# Editing a minibinder against an HxlR-family regulator

The chemical problem at this site was to cover greasy side chains while satisfying the polar and charged groups scattered among them, on a surface built from helices, strands and a loop. The target was an HxlR-family transcriptional regulator from Nitrososphaerota, possibly a single domain of it.

Target sequence: MIDFLVDGCKCCPIDNTFQIIGKKFTLHILRNMIILNQHHFNEFLDSIEGINPNTLSTRLKEMEKTGLIEKNIYNETPVRIEYTLTKKGKALQPILEEMAKFSTKFCCDDVFCDAKPRTFRQVYGSTFQL

The starting binder, a 70-residue minibinder: GKKREELIKEYRKQAEELISELSPKMREIGERLFEQNLGDEVLKNKSEKQIEKLFYGVKFFLSELKRSEQ

Folding the sequences together gives this model.
Amino acid sequence: MIDFLVDGCKCCPIDNTFQIIGKKFTLHILRNMIILNQHHFNEFLDSIEGINPNTLSTRLKEMEKTGLIEKNIYNETPVRIEYTLTKKGKALQPILEEMAKFSTKFCCDDVFCDAKPRTFRQVYGSTFQL
Amino acid sequence: GKKREELIKEYRKQAEELISELSPKMREIGERLFEQNLGDEVLKNKSEKQIEKLFYGVKFFLSELKRSEQ
Repeated sequence: MIDFLVDGCKCCPIDNTFQIIGKKFTLHILRNMIILNQHHFNEFLDSIEGINPNTLSTRLKEMEKTGLIEKNIYNETPVRIEYTLTKKGKALQPILEEMAKFSTKFCCDDVFCDAKPRTFRQVYGSTFQL
Repeated sequence: GKKREELIKEYRKQAEELISELSPKMREIGERLFEQNLGDEVLKNKSEKQIEKLFYGVKFFLSELKRSEQ
């Protein structure tokens, strides 16, 4: 395994990234932050199918610990917690784009009601400023 | 009904207990959060499902306030 890597590598970079984003719901939370501009616990809880409050809480804490998101507590009106993407978290956007491109090209039967292919821009264009 | 009132009472009790565990400085934030999400006027026309979601948000927020004290 490690023998295919250049000297100085401690692990496979792909595996390292998988360890960061591979748990259920991590990429859904990132998708919603990037695509839907969501920042709050209850927004994620309402919009991510199948997630429960305890799992969401755990995932957000893990994402903060791995440096993907920042927690900001505002003692204003209203009092609130907002999560924002770090530079590291934002760097995952191209991965989401490639995931979407795969589905729009190879899985259009699964994704679109009319089973007709669409480009990434046709689906996400205004969100990603394509 | 009676189930709705029992749920509100239980949720408020749990939130108040969590707020009591905060430092005096953070307790002010916790009390504002409580009124903002679990106050009588806020809950007036909310369903049990909506109240449950408000409580989950409050519980999470209070947990994060407690964590920030450390």

All structures and outcomes here were computed, not measured, and real binding may differ. Every edit was made in the binder, on the running best, which at first was the starting design.

## Round 1: Gln36→Leu, Ser63→Met, Arg67→Leu

Gln36, in helix 2, lay against target Pro78 and hydrogen-bonded to the backbone of target Val79. In helix 3, Ser63 grazed target Lys61 and Arg67 formed a salt bridge with target Glu64. So edited, the binder was predicted to bind far less readily, with no reliable placement. Losing polar bonds may have contributed, but no edit could be singled out.

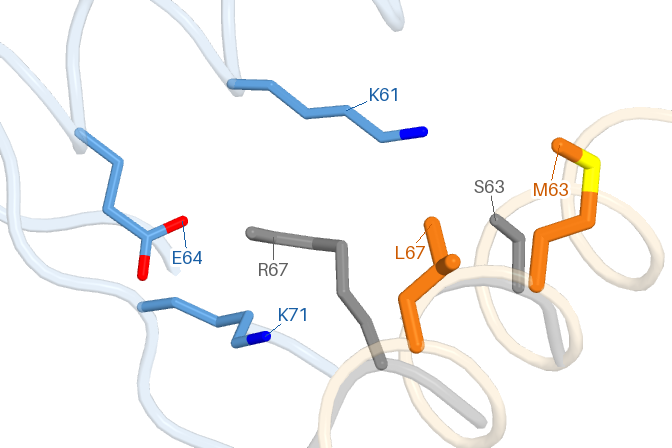
Arg67→Leu and Ser63→Met, laid onto the earlier pose near target Lys61, Glu64 and Lys71, with old side chains gray, new ones orange and target residues blue. Throughout, dashed lines are the polar contacts of just the one model drawn; the text counts only contacts that most of the models share.

## Round 2: Lys53→Tyr, Tyr56→Lys, Phe61→Tyr

Along helix 3, Lys53 paired with target Asp46, Tyr56 covered target Leu45 and Pro53, and Phe61 sat among target Ile73, Val79, Arg80 and Ile81. With these edits, predicted affinity fell sharply and the docking became uncertain. Adding a charge and a hydroxyl beside nonpolar patches was one possible cost.

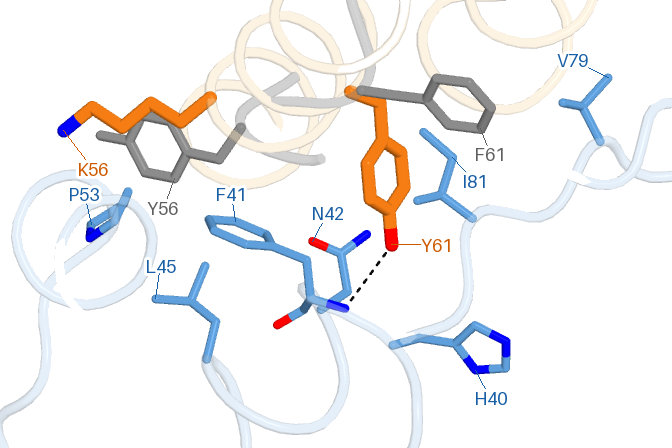
Phe61→Tyr and Tyr56→Lys near target Leu45, Pro53, Val79 and Ile81.

## Round 3: Lys53→His

This edit changed only the lysine salt-bridged to target Asp46. When histidine went in, predicted affinity roughly held, and the running best stayed. His53 touched target Leu45, and its backbone hydrogen-bonded to target Asn42. The salt bridge therefore seemed replaceable.

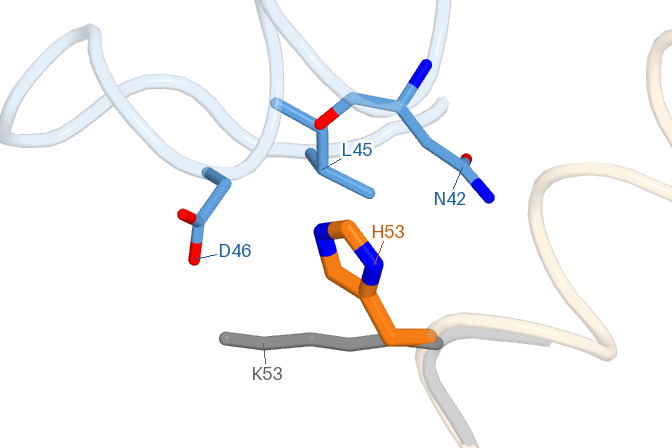
Lys53→His beside target Asn42, Leu45 and Asp46.

## Round 4: Arg32→Tyr

From helix 2, Arg32 hydrogen-bonded to the target loop at Asn75, Thr77 and the Glu76 backbone, and leaned on target Val79. Predicted affinity ended far below the running best, without a trustworthy pose. A tyrosine hydroxyl probably could not replace the guanidinium group's spread of hydrogen-bond donors.

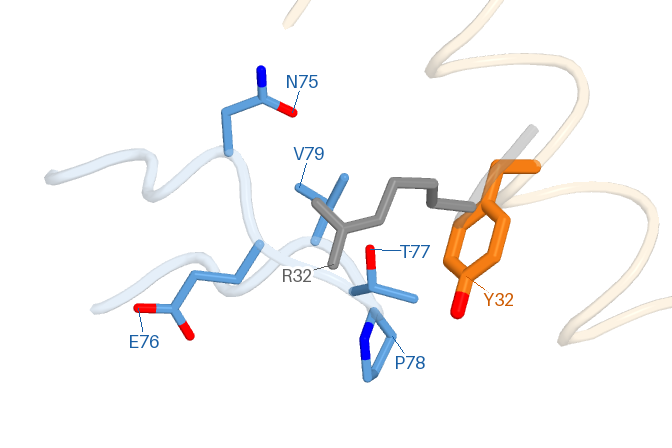
Arg32→Tyr at the target loop from Asn75 to Val79.

## Round 5: Leu33→Ile

Leu33, also in helix 2, rested on target Val79. Carrying isoleucine, the binder was expected to bind much less readily and could not be placed reliably. Branching nearer the backbone might have disturbed the helix or its packing, but this modest contact did not explain so large a loss.

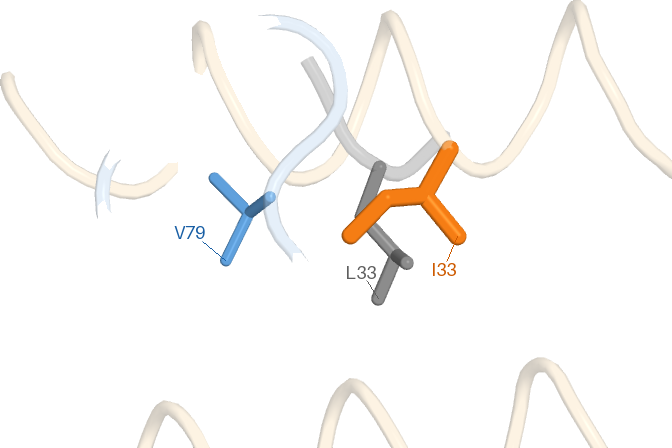
Leu33→Ile beside target Val79.

## Round 6: Ile29→Gln, Tyr56→Trp, Phe61→Tyr

Ile29, in helix 2, touched target Asn75 and Val79. Tyr56 met target Leu45 and Pro53, and Phe61 the patch around target Ile81. With all three replaced, modelled affinity dropped steeply and no dependable complex emerged. Phe61→Tyr had now featured in two large losses, but never alone, so its part remained unclear.

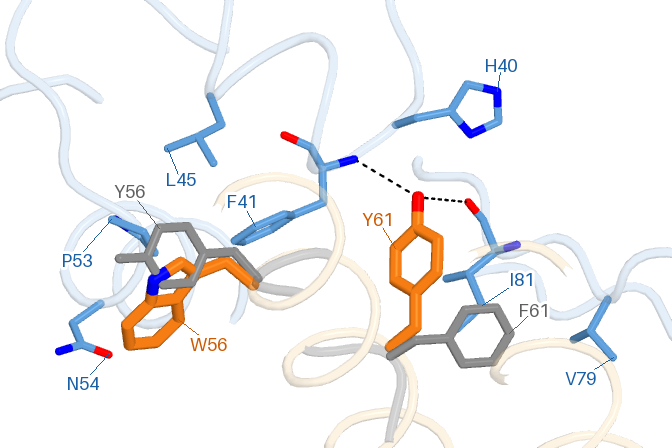
Phe61→Tyr and Tyr56→Trp near target Leu45, Pro53, Val79 and Ile81.

## Round 7: Phe60→His

Phe60, in helix 3, nestled against target Phe41, Ser57, Leu60 and Tyr83. Putting histidine there raised predicted affinity greatly, and this variant became the running best.

His60 still touched target Phe41, Ser57 and Leu60, and now hydrogen-bonded to target Ser57 and Tyr83. Imidazole probably suited this partly polar pocket because it kept a flat ring while offering nitrogens to hydroxyls that phenylalanine could only cover. Further along, binder Glu64 gained contact with target Lys61, and binder Ser68 a hydrogen bond to target Lys71.

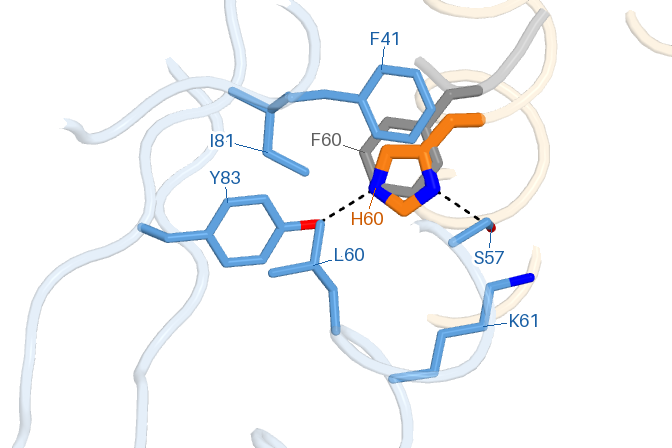
Phe60→His among target Phe41, Ser57, Leu60 and Tyr83.

## Round 8: Arg32→Met

Arg32 still bonded to target Asn75, Glu76 and Thr77. Predicted affinity was greatly diminished versus the running best, and the pose was doubtful. Methionine offered length and flexibility but no side-chain donors, suggesting that the loop needed arginine's polar tip.

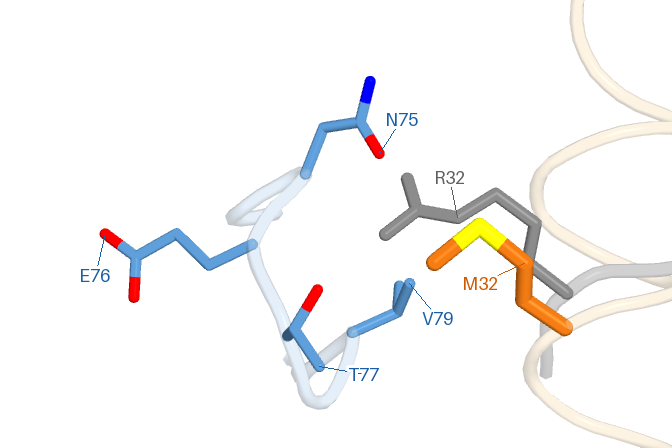
Arg32→Met near target Asn75, Glu76, Thr77 and Val79.

## Round 9: Lys53→Asn

A short amide replaced the lysine paired with target Asp46. The binder was predicted to bind about as before, and the edit was not kept. Asn53 hydrogen-bonded to target Asp46 and touched target Leu45, so a neutral polar group apparently sufficed.

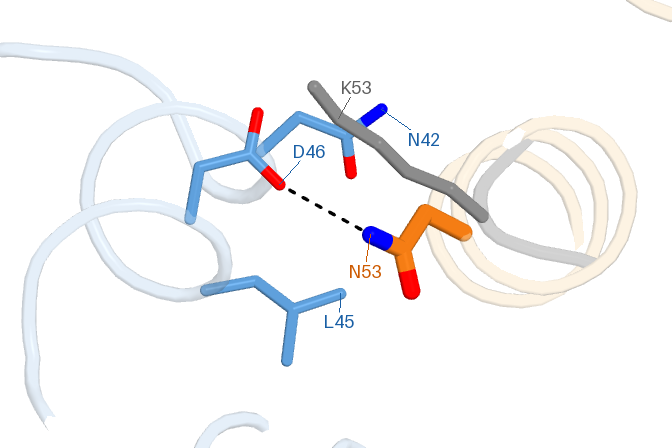
Lys53→Asn beside target Asn42, Leu45 and Asp46.

## Round 10: Ile29→Phe

Ile29 lay against target Asn75 and Val79. With phenylalanine, computed affinity fell. The ring kept those neighbors and reached target Ile73 and Tyr74, but binder Glu64 lost its packing against target Lys71. The added bulk may have shifted the binder, so wider contact did not mean a better fit.

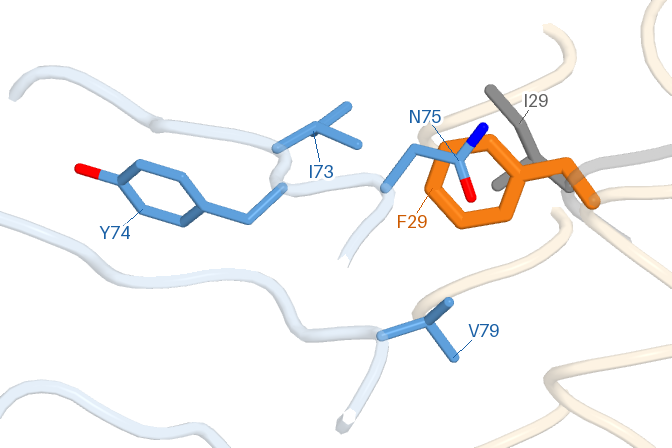
Ile29→Phe against target Ile73, Tyr74, Asn75 and Val79.

## Round 11: Gly57→Lys, Phe61→Gln, Glu64→Val

In helix 3, Gly57 skimmed target Phe41 and Asn42, Phe61 covered the patch around target Ile81, and Glu64 formed a salt bridge with target Lys71. When these edits went in, predicted affinity declined.

Lys57 reached target Asn42, Gln61 retained only target Ile81, and Val64 touched target Lys71, Ile73 and Ile81 without the charge pair. Binder His60, Ser63 and Ser68 also lost contacts, suggesting a broader loosening that could not be assigned to one edit.

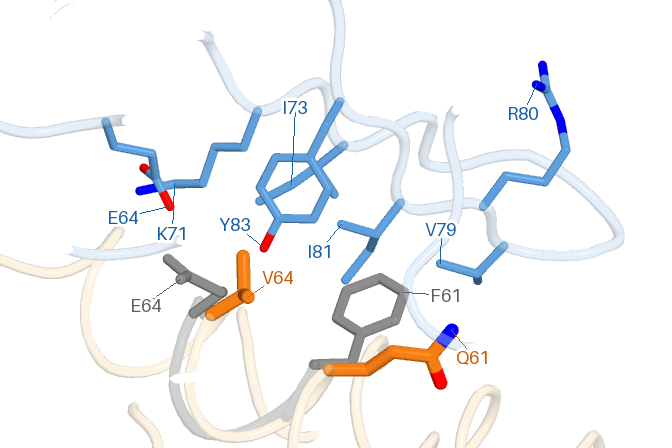
Glu64→Val and Phe61→Gln near target Lys71, Ile73, Val79 and Ile81.

## Round 12: Lys53→Arg, Tyr56→Phe, His60→Phe

Lys53 paired with target Asp46, Tyr56 touched target Pro53, and His60 bonded to target Ser57 and Tyr83. Modelled affinity finished far beneath the running best, with no credible docking. Undoing the histidine edit probably contributed, though the other edits could have added to the loss.

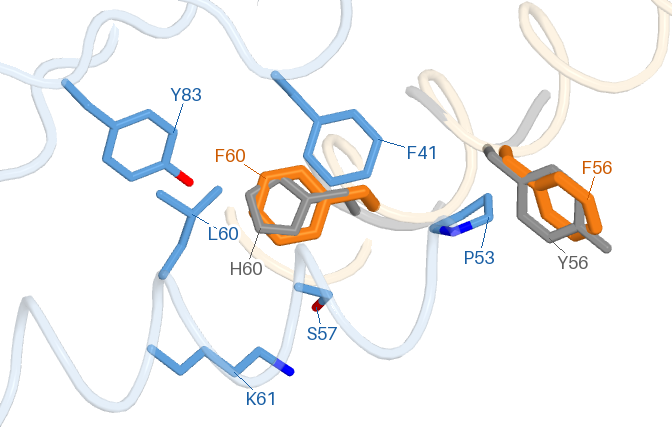
His60→Phe and Tyr56→Phe near target Phe41, Pro53, Ser57 and Tyr83.

## Round 13: Glu64→Met

Binder Glu64 touched target Lys61 and Ile81 and paired with target Lys71, despite lying near the target's own Glu64. Bearing methionine, the binder was predicted to bind far less readily, and its position was unresolved. As the valine variant had also hinted, attraction to the lysine seemed to outweigh repulsion between the acids.

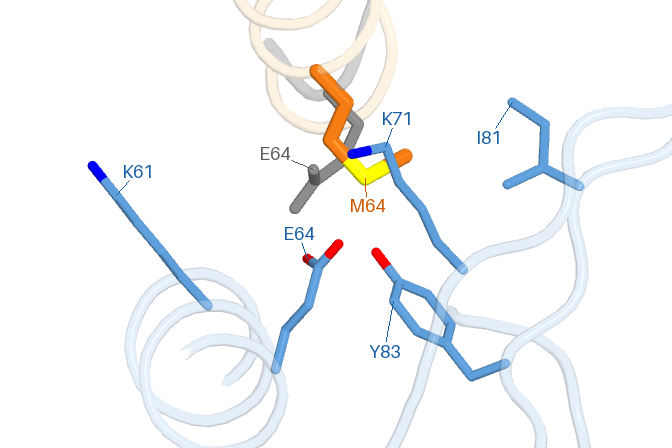
Glu64→Met among target Lys61, Glu64, Lys71 and Ile81.

## Round 14: Arg32→Glu

This edit reversed the charge facing target Asn75, Glu76 and Thr77. With glutamate, expected affinity plunged and no convincing pose remained. A carboxylate could not donate arginine's hydrogen bonds, a shortfall it probably shared with tyrosine and methionine.

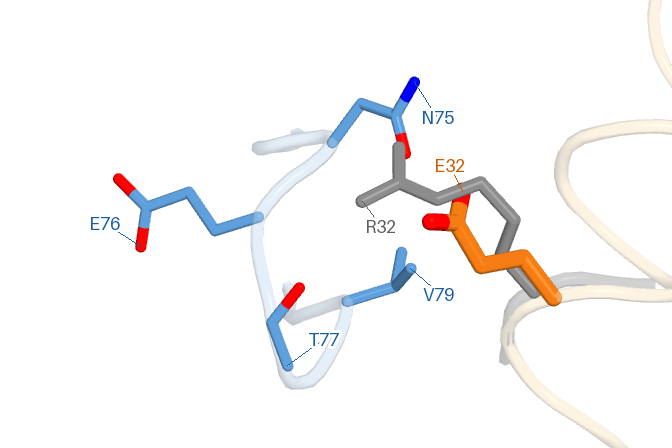
Arg32→Glu near target Asn75, Glu76, Thr77 and Val79.

## Round 15: Gln36→Gly

Gln36 lay against target Pro78 and Val79 and bonded to the latter's backbone. Putting in glycine lowered predicted affinity greatly. Gly36 made no lasting target contact, and binder Ser68 lost its bond to target Lys71. The missing amide and packing likely mattered, and glycine may also have weakened helix 2.

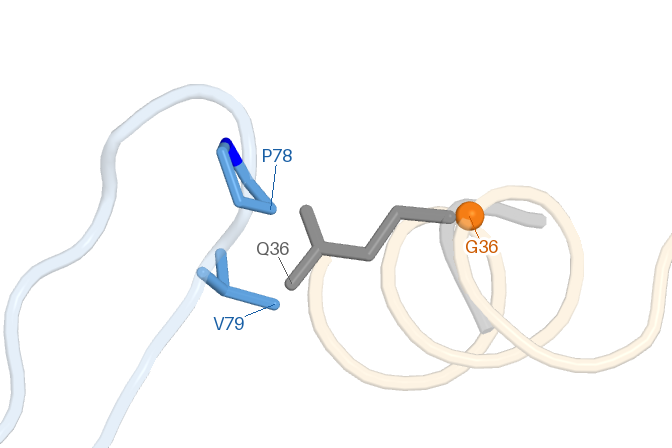
Gln36→Gly beside target Pro78 and Val79.

## Round 16: Arg67→Asp

Arg67 paired with target Glu64, touched target Lys61 and sat near the like-charged target Lys71. Predicted affinity was essentially retained, and the running best stood. Asp67 formed a salt bridge with target Lys61, while binder Glu64 traded packing on that lysine for a salt bridge and bonded to target Tyr83. This mixed-charge patch apparently offered partners for either sign.

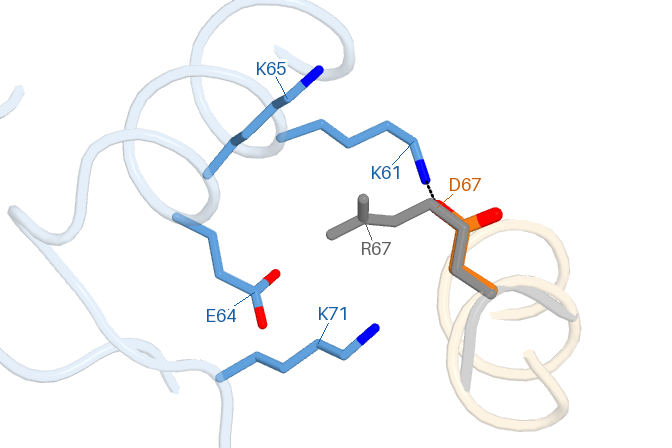
Arg67→Asp near target Lys61, Glu64, Lys65 and Lys71.

## Round 17: Arg32→Phe, Tyr56→Ser, Arg67→Gln

Arg32 held the target loop around Thr77, Tyr56 met target Pro53, and Arg67 paired with target Glu64. The edited binder was expected to bind much less readily and found no dependable placement. Earlier single edits made the loss of Arg32 a likely cause, though it was not isolated here.

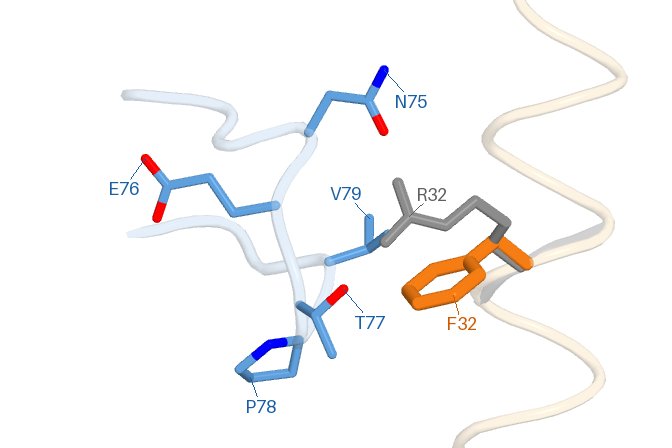
Arg32→Phe, laid onto the earlier pose at the target loop from Asn75 to Val79.

## Round 18: Val42→Ala, Phe55→Trp, Ser68→Glu

Val42, in a loop, and Phe55, in helix 3, had no persistent target contact. Ser68, late in helix 3, hydrogen-bonded to target Lys71. With these edits, predicted affinity rose, and all three entered the running best.

Glu68 formed a salt bridge with target Lys71 and touched target Ile73, while Ala42 and Trp55 stayed off the interface. The backbone of binder Lys53 also bonded to target Asn42, and binder Tyr56 regained target Leu45. The new charge pair was a plausible cause, but the other edits could have helped through the binder's own fold.

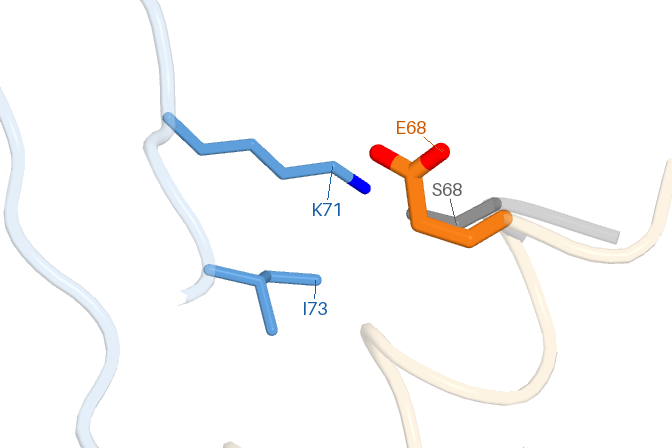
Ser68→Glu beside target Lys71 and Ile73.

## Round 19: Gln14→Lys, Ser20→Ala, Phe61→Asn

Gln14 and Ser20, in helix 1, made no sustained target contact, whereas Phe61 touched target Ile73, Val79, Arg80 and Ile81. When these edits went in, computed affinity held about level, and none was kept.

Lys14 and Ala20 stayed clear of the target, and Asn61 touched only target Ile81. Binder Leu65 gained contact with that isoleucine as binder Glu64 lost it, perhaps offsetting the missing ring. At least in this combination, Phe61 seemed dispensable.

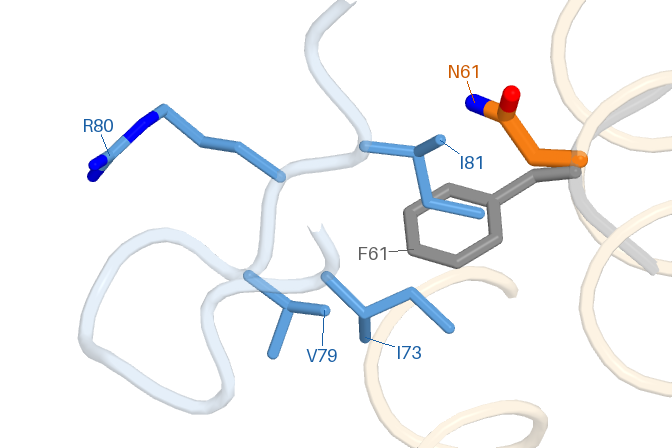
Phe61→Asn near target Ile73, Val79, Arg80 and Ile81.

## What this target wanted from a binder

The overall best came from round 18 and carried Val42→Ala, Phe55→Trp, Phe60→His and Ser68→Glu. Its interface was modelled with confidence, and its predicted affinity far exceeded that of the starting design.

Final sequence: GKKREELIKEYRKQAEELISELSPKMREIGERLFEQNLGDEALKNKSEKQIEKLWYGVKHFLSELKREEQ

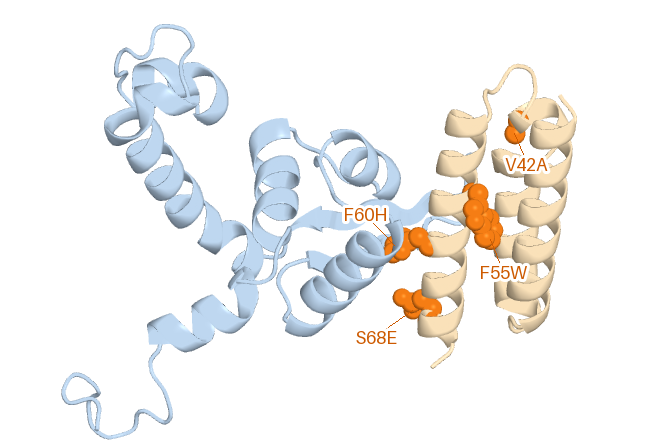
The final complex, with the target pale blue, the binder pale orange and the side chains changed from the start as orange spheres.

On binder helix 2, the predictions favored hydrogen-bond donors facing the target loop: arginine at 32 for target Asn75, Glu76 and Thr77, and glutamine at 36 for the target Val79 backbone. Beside them, they preferred isoleucine to phenylalanine at 29 and leucine to isoleucine at 33.

On helix 3, they favored histidine at 60, a ring able to bond to target Ser57 and Tyr83, and glutamate at 64 facing target Lys71. Another glutamate at 68 suited the same lysine, although it was tested only with other edits. Tyr56 covered target Leu45 and Pro53 but was never changed alone. Position 53 accepted histidine or asparagine, 67 accepted either charge, and 61 tolerated asparagine in one combination.

The predictions argued against removing the donors at 32 and 36, adding bulk at 29, or putting purely nonpolar side chains at 60 and 64, where the target offered polar partners.